The target was the acetolactate synthase small subunit from unclassified Gemmatimonadota.

Target sequence: MSGDGATMAQALSLLLDRELLALNRAVGELRRRNLPIESLAVGPGDAPGQARLTVIVNTDDATAEMTMRKLHKLSGVQSATRFPVRDGVARELALVKVRVPPERHAELLDVCDMFKATVVAEPPEQAIVQLAGTGAFVLAFVRALERFGILEMTRSGAVALPCLPAE

Starting antibody Fv, with each chain numbered sequentially: VH: QVQLLESGAELARPGASVKLSCKASGYTFADRYTQWVRQRPGQGLEWIGAIDASSGLARYSQKFKGKATLTADTSSSTASMQLSSLASEDSAVYYCARGTVAMAYWGQGTSVTVSS VL: DIQMTQSPSSLSASLGGKVTITCKANQDIKDFLAWYQHKPGKGPRLLIYYTEFLASGISSRFSGSGSGRDYSFSISNLEPEDAATYYCLQNKDQTQTFGGGTKLEIK

In silico complex, binder last:
């Protein structure tokens, strides 16, 4: 039905028992629904014995709400919340390894300063730089680094918090 | 806190040379490029060149090759530009700036007047 | 050196209005484009870097967009202090190039 079916980035935030089976059930439910998942990130939860799974998925409000309710019923899910990413903050960490001959090192530092990124390691004629930001900001940083030659990159996936109380 | 302080106004005759300086503070000068830009009266901004303070390597706009010479002294945190064989068209305000991808910090400008 | 064509060379607009300025490069500059404001007697001020990102302390009334060879800059909700000359700058290669500038007059 028309009305409120607009697709947008949705955050699903789960507190799980810290065990692989709980995580497997949550990911399995997401897989069964074949949702267009943008990222998954898992780390320690708010208390000992908890893990937090953050999922960014591009879908409408109704589908996100139904998915959240199904996830909340799973064994090992202590809580489940959902909010549109636009109503909160989502950030990820990226690490990018680049080729930097000595004569271009100052140029690298200028790019890092502009994006508020940090050089965290300097292998010979290389650098590993880190950036925390939105997915779009990380992508822009990666594109700006292409002038150096990107050797490899890794991204954590997003963590997210609502700005207003989540439902 | 980042500051770039340029040397004072210059009055020169045609054919002479002048040396402009740009003293940096509030950052590690050796880790950054210093850039030079000019504006002639009634004209737009022109990029002259840039220097990497740590290596001393400089790059120049084609227009300014042979006209400008960039140097940097890391012990005094000072970038310098020498303009040679001055002509009336070299009368301008000259700026230094920090950065390569974005020049967020600029000096106040140095006026150079070449008169016969 | 890469050539930059900036238009218009001058324009007038009313307080509270919106203006758009364009720059075109003679080759793909891969989004390496910045926008500067310049007022007489002062050094240039960085407004936008890497096509679209606001410099520190710059109002969201300023915006940038574009890709490839074609780039745009806009000021919304014009204020009297926006009267200035605006420049794009490409910094893709080892050398950089300013556009010819756009003088903005507020009526």
């Amino acid at each position: 039905m028309s009305g409120d079916g607009a697709t947008m980035a949705q955050a699903l935030s789960l507190l799980l028992d810290r065990e692989l089976l709980a995580l497997n059930r949550a990911v399995g439910e997401l897989r069964r629904r074949n949702l267009p998942i943008e990222s998954l990130a898992v780390g320690p939860g708010d208390a000992p014995g908890q893990a937090r799974l953050t999922v960014i998925v591009n879908t409408d409000d109704a589908t996100a709400e139904m998915t959240m309710r199904k996830l909340h019923k799973l064994s090992g899910v202590q809580s489940a919340t959902r909010f549109p990413v636009r109503d909160g903050v989502a950030r990820e960490l990226a690490l990018v390894k680049v080729r930097v001959p000595p004569e271009r090192h100052a140029e690298l530092l200028d790019v890092c300063d502009m994006f508020k990124a940090t050089v965290v390691a300097e292998p010979p004629e290389q650098a590993i730089v880190q950036l925390a930001g939105t997915g779009a900001f990380v992508l822009a940083f990666v594109r700006a680094l292409e002038r150096f030659g990107i050797l490899e990159m890794t991204r954590s996936g997003a963590v997210a918090l609502p700005c207003l109380p989540a439902e | 806190q980042v500051q770039l302080l340029e040397s004072g106004a210059e009055l020169a005759r045609p054919g002479a040379s002048v040396k402009l300086s740009c003293k940096a503070s509030g950052y590690t000068f050796a880790d950054r490029y210093t850039q030079w830009v000019r504006q002639r009266p009634g004209q737009g901004l022109e990029w002259i060149g840039a220097i990497d303070a740590s290596s001393g390597l400089a790059r120049y706009s084609q227009k300014f090759k042979g006209k400008a010479t960039l140097t940097a002294d890391t012990s005094s945190s000072t970038a310098s530009m020498q303009l040679s064989s001055l002509a009336s068209e070299d009368s301008a305000v000259y700026y230094c700036a920090r950065g390569t991808v974005a020049m967020a910090y600029w000096g106040q400008g140095t006026s150079v007047t070449v008169s016969s | 050196d890469i050539q930059m064509t900036q238009s218009p060379s001058s324009l007038s607009a009313s307080l509270g209005g919106k203006v758009t300025i364009t720059c075109k490069a003679n080759q793909d500059i891969k989004d390496f484009l910045a926008w500067y404001q310049h007022k007489p007697g002062k050094g240039p001020r960085l407004l936008i870097y890497y096509t679209e990102f606001l410099a520190s302390g710059i109002s969201s009334r300023f915006s940038g967009s574009g890709s490839g060879r074609d780039y745009s800059f806009s000021i919304s909700n014009l204020e009297p202090e926006d009267a200035a000359t605006y420049y794009c700058l490409q910094n893709k290669d080892q050398t950089q190039t300013f556009g010819g500038g756009t003088k903005l007059e507020i009526k």

All structures and binding outcomes below were computed predictions, with no experimental measurements behind them.

The first mutant combined light F32L/N91D. Light Phe32, in CDR-L1, lay against target Ala144 and Arg147, while light Asn91, in CDR-L3, hydrogen-bonded through its backbone to that arginine. What the pair produced was weaker predicted binding. The mutant could not be placed reliably on the target, so its contacts were unknown. Leucine may have been a poor substitute for a flat ring beside the arginine, but the two changes could not be judged separately. The starting design remained the current lead.

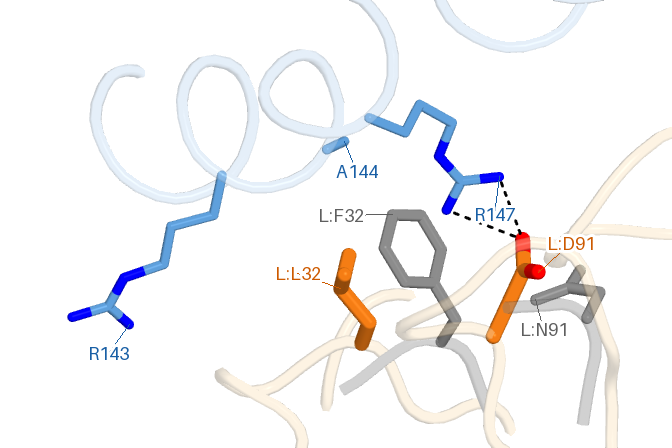
Light F32L/N91D near target Arg143, Ala144 and Arg147, with old side chains in gray, new ones in orange and target residues in blue. These views use one predicted model apiece and draw its polar contacts as dashes; some don't hold up in repeat predictions, and the text doesn't count them.

Heavy G99R was next paired with light F53R. Heavy Gly99, in CDR-H3, grazed target Asp110, and light Phe53, in CDR-L2, rested on target Phe137 and Ala140. Here the changes lowered predicted binding and were dropped. No dependable binding geometry emerged. A charge on that nonpolar patch, or a long side chain in place of glycine, could each have been responsible.

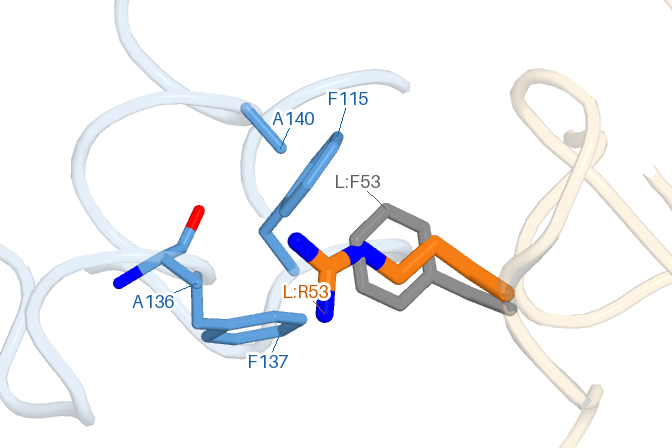
Light F53R, laid onto the earlier design's pose, beside target Phe115, Ala136, Phe137 and Ala140.

Heavy T100N altered a CDR-H3 threonine that hydrogen-bonded to target Asp110 through both backbone and side chain. In silico, this mutant's affinity declined relative to the current lead, and its position on the target was uncertain. Asparagine can also donate hydrogen bonds, so the compact, branched shape of threonine may have mattered more than polarity alone.

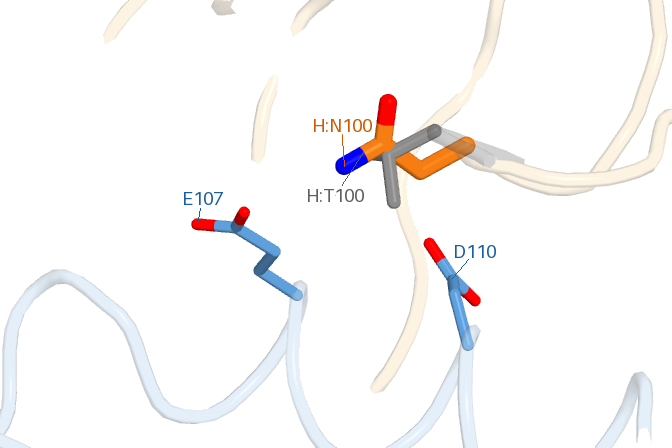
Heavy T100N beside target Glu107 and Asp110.

Another mutant joined heavy R32K to light F32Y. Heavy Arg32, in CDR-H1, touched target Leu109 and formed a salt bridge with target Asp110; light Phe32 met target Ala144 and Arg147. Per the model, the combination probably lowered affinity for the target, and it was not kept. There was no trustworthy complex to show which change was at fault. Both were conservative, but lysine lacks arginine's broad hydrogen-bonding group, and tyrosine adds a hydroxyl that needs room and a partner.

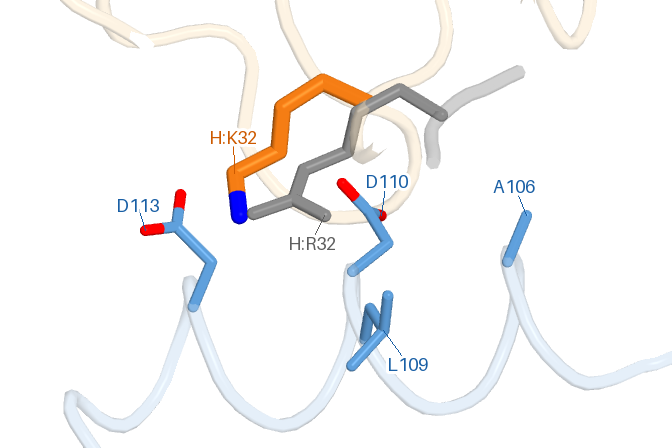
Heavy R32K among target Ala106, Leu109, Asp110 and Asp113.

Heavy D31N/Y33L changed the residues flanking that arginine. Heavy Asp31 lay against target Leu109, and heavy Tyr33 against target Ala106 and Glu107. What these changes produced was tighter predicted binding, and the mutant became the current lead. Heavy Asn31 still met target Leu109, heavy Leu33 kept only target Ala106, and heavy Thr100 now leaned on target Glu107. Removing a negative charge near an acidic stretch of the target plausibly helped, although neither change was tested alone.

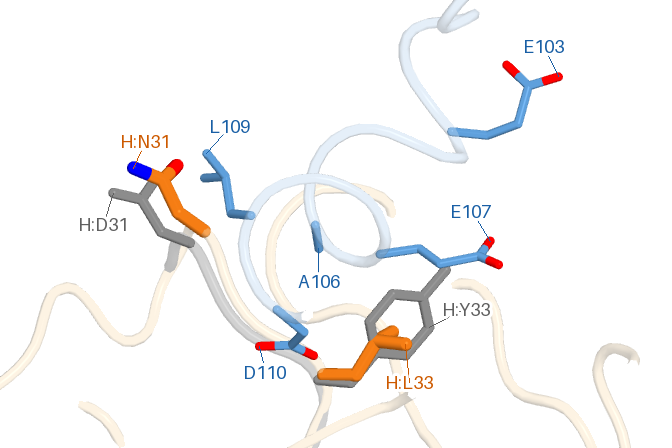
Heavy D31N/Y33L with target Glu103, Ala106, Glu107, Leu109 and Asp110.

Heavy V101F enlarged a CDR-H3 residue that, in the current lead, touched only target Val111. Here the change raised predicted binding greatly and was carried forward. The new ring reached target Asp110, Val111, Met114, Phe115 and Ala144. It probably filled a largely nonpolar hollow between helices that valine was too short to span.

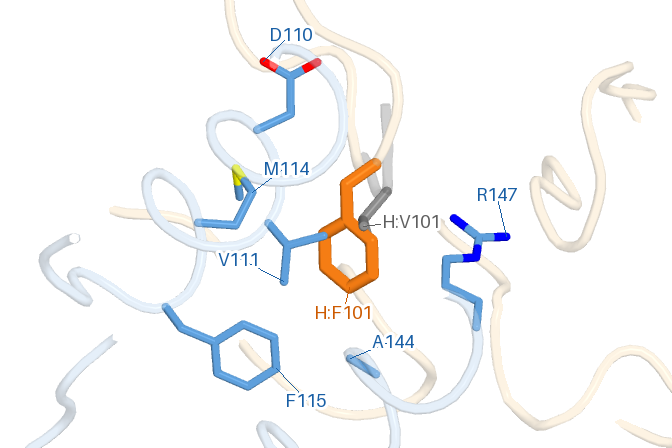
Heavy V101F among target Asp110, Val111, Met114, Phe115, Ala144 and Arg147.

On this background, heavy T100R replaced a threonine that sat against target Glu107 and Asp110, with a backbone hydrogen bond to the latter. In silico, affinity fell far below that of the current lead, and no reliable arrangement of the complex was found. Although the neighboring acids might have seemed to invite a positive charge, the result suggested, as asparagine had, that this position suited a compact residue.

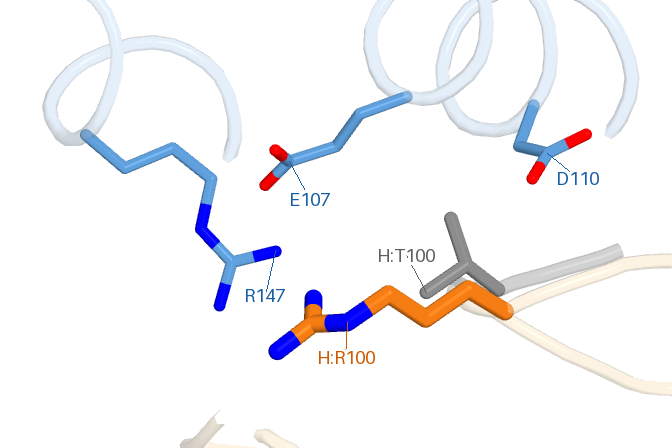
Heavy T100R near target Glu107, Asp110 and Arg147.

Light Y50I exchanged a CDR-L2 tyrosine lying across target Ala140, Arg143 and Ala144. Per the model, the change probably lowered affinity by a wide margin, so tyrosine stayed. The new contacts could not be assigned with confidence. Alanines leave a shallow surface on a helix, which a broad ring may have covered better than branched isoleucine could.

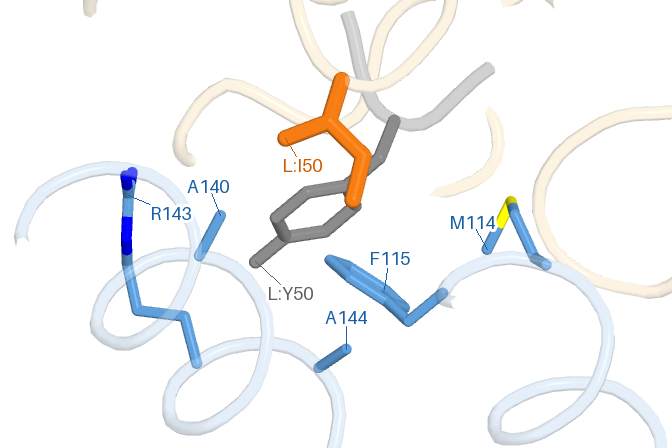
Light Y50I with target Met114, Phe115, Ala140, Arg143 and Ala144.

Heavy D52L was then combined with light K92Y. Heavy Asp52, in CDR-H2, only brushed target Glu103 and Ala106, while light Lys92, in CDR-L3, made a backbone hydrogen bond to target Arg147. What the pair produced was essentially unaltered predicted binding, and the current lead stood. Heavy Leu52 skimmed target Ala106, light Tyr92 had only a glancing contact with target Arg147, and heavy Asn31 left target Leu109. These contacts may have contributed little, or opposing effects may have canceled.

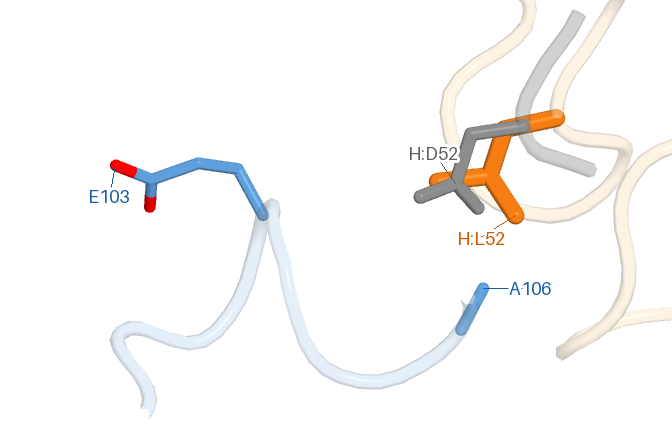
Heavy D52L near target Glu103 and Ala106.

Heavy R32P replaced an arginine that touched target Leu109 and by now formed salt bridges with both target Asp110 and Asp113. Here the change sharply lowered predicted binding and was discarded. The mutant had no well-defined placement on the target. Proline could not have paired with the aspartates, and its restricted backbone may also have distorted the loop.

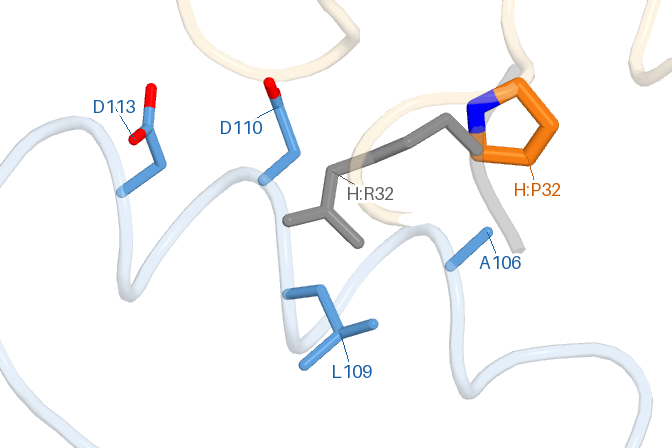
Heavy R32P beside target Ala106, Leu109, Asp110 and Asp113.

Heavy F101M put a flexible nonpolar chain in place of the ring contacting target Asp110, Val111, Met114, Phe115 and Ala144. In silico, affinity declined relative to the current lead, which kept its phenylalanine. Methionine still reached target Val111, Phe115 and Ala144 but not Asp110 or Met114, and heavy Leu33 lost target Ala106. The hollow apparently favored the breadth and rigidity of a ring as well as hydrophobicity.

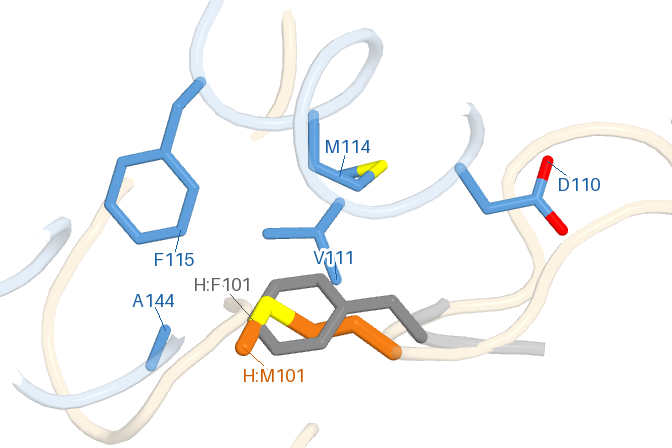
Heavy F101M among target Asp110, Val111, Met114, Phe115 and Ala144.

Heavy L33Y, a return to the starting residue, was paired with light K92Y. Heavy Leu33 touched target Ala106, and the backbone of light Lys92 bonded to target Arg147. Per the model, the combination probably boosted affinity, and it became the current lead. Heavy Tyr33 again covered target Ala106 and Glu107. Light Tyr92 kept the backbone bond to target Arg147, although light Asn91 lost its own. The wider reach of heavy Tyr33 may have helped, as may removing a lysine near the target arginine, but neither effect was isolated.

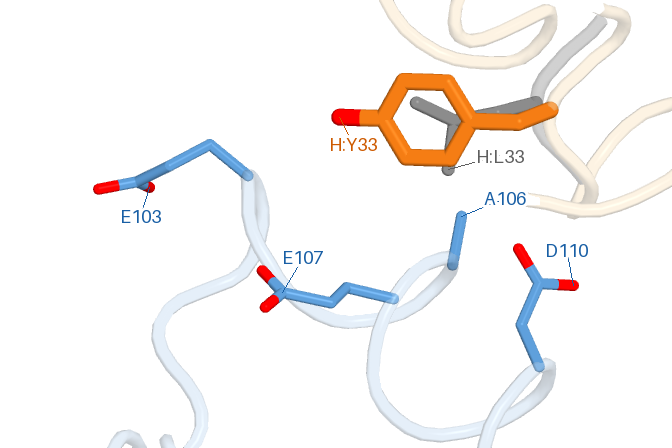
Heavy L33Y with target Glu103, Ala106, Glu107 and Asp110.

Heavy T100R was next tried with light D31I. Heavy Thr100 bonded to target Asp110 through backbone and side chain, whereas light Asp31, in CDR-L1, had no consistent target contact. What this mutant produced was much weaker predicted binding, and it was set aside. Heavy Arg100 kept the backbone bond but came close to the positive charge of target Arg147, and light Ile31 scarcely reached target Arg143. Heavy Phe101 traded target Phe115 and Ala144 for Glu107 and Arg147, while target Met114 lost light Leu46 and gained light Tyr50. Since T100R had been damaging alone, it was the likelier cause, perhaps through repulsion and displacement of the neighboring ring.

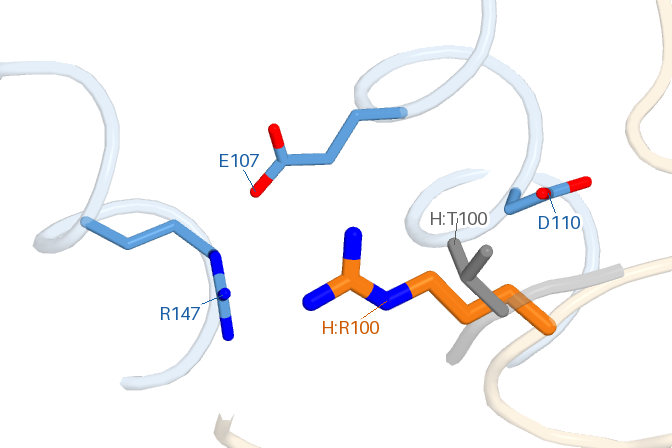
Heavy T100R beside target Glu107, Asp110 and Arg147.

Heavy R32Q was combined with light Y49F. Heavy Arg32 contacted target Leu109, Asp110 and Asp113. Light Tyr49, a framework residue, lay against target Met114 and Phe115 and hydrogen-bonded to the methionine's backbone. Here the changes lowered predicted binding and were not retained. Heavy Gln32 only grazed target Ala106 and Asp110, while light Phe49 kept the packing without the hydrogen bond. Target Asp110 lost its bond to the heavy Thr100 side chain and gained one to the heavy Phe101 backbone, and light Tyr50 reached target Phe115. The missing salt bridges, the missing hydroxyl or both could have explained the decline.

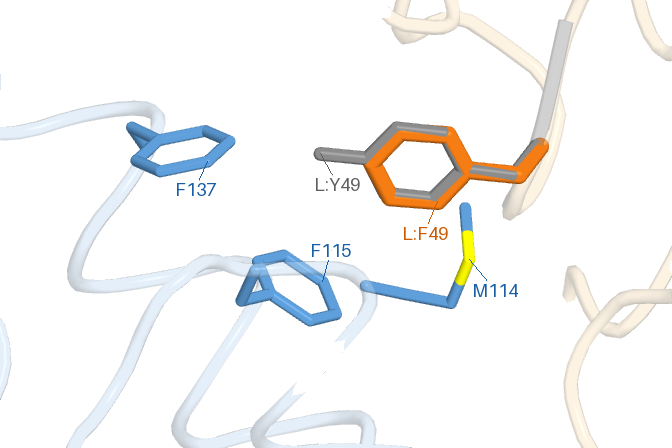
Light Y49F near target Met114, Phe115 and Phe137.

Heavy A102N changed a CDR-H3 alanine resting on target Met114. In silico, affinity dropped steeply relative to the current lead, so alanine stayed. Asparagine still touched the methionine, but light Leu46 no longer did, and heavy Phe101 left target Phe115 and Ala144 for Arg147. Heavy Thr100 gained packing against target Asp110, and light Asp31 formed a salt bridge with target Arg143. The larger, polar residue probably pushed the adjacent ring out of its hollow, a loss the added contacts did not repay.

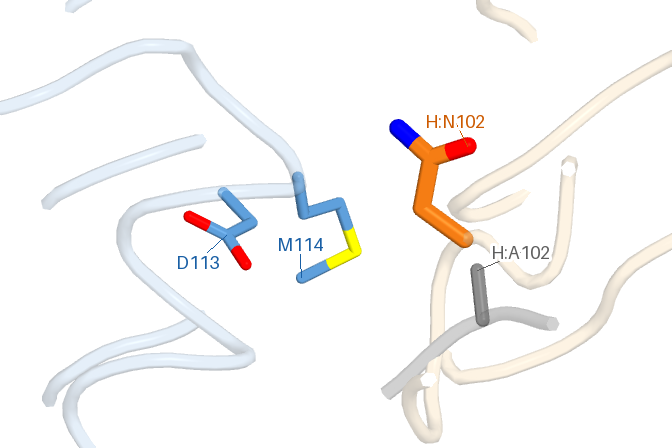
Heavy A102N beside target Asp113 and Met114.

The best design overall carried heavy D31N/V101F and light K92Y. It had a confidently modelled interface and far stronger predicted binding than the starting antibody.

Final sequence: VH: QVQLLESGAELARPGASVKLSCKASGYTFANRYTQWVRQRPGQGLEWIGAIDASSGLARYSQKFKGKATLTADTSSSTASMQLSSLASEDSAVYYCARGTFAMAYWGQGTSVTVSS VL: DIQMTQSPSSLSASLGGKVTITCKANQDIKDFLAWYQHKPGKGPRLLIYYTEFLASGISSRFSGSGSGRDYSFSISNLEPEDAATYYCLQNYDQTQTFGGGTKLEIK

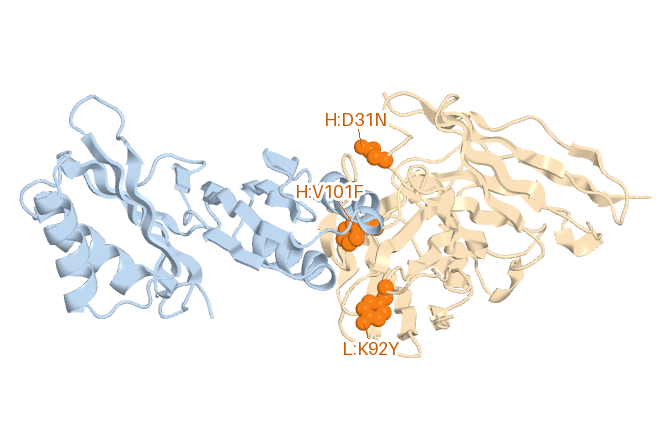
The whole final complex, with the target in pale blue, the binder in pale orange and side chains differing from the start as orange spheres.

Taken together, the predictions favored an aromatic ring at heavy position 101, seated among target Val111, Met114, Phe115 and Ala144 and flanked by compact heavy Thr100 and Ala102. Along the target's acidic helix, they favored heavy Arg32 against Asp110 and Asp113, supported by heavy Arg98, which was never varied. Neutral heavy Asn31 and aromatic heavy Tyr33 completed that side, although their separate contributions were unresolved.

From the light chain, the predictions favored an aromatic surface. Tyr50 had the clearest support, with Phe32, Tyr49 and Phe53 covering neighboring parts of the target helices and Tyr92 offering its backbone to target Arg147. Mutants that traded the rings at light 32, 50 or 53 for nonaromatic side chains, removed heavy Arg32, or enlarged heavy 100 or 102 were all predicted to bind more weakly.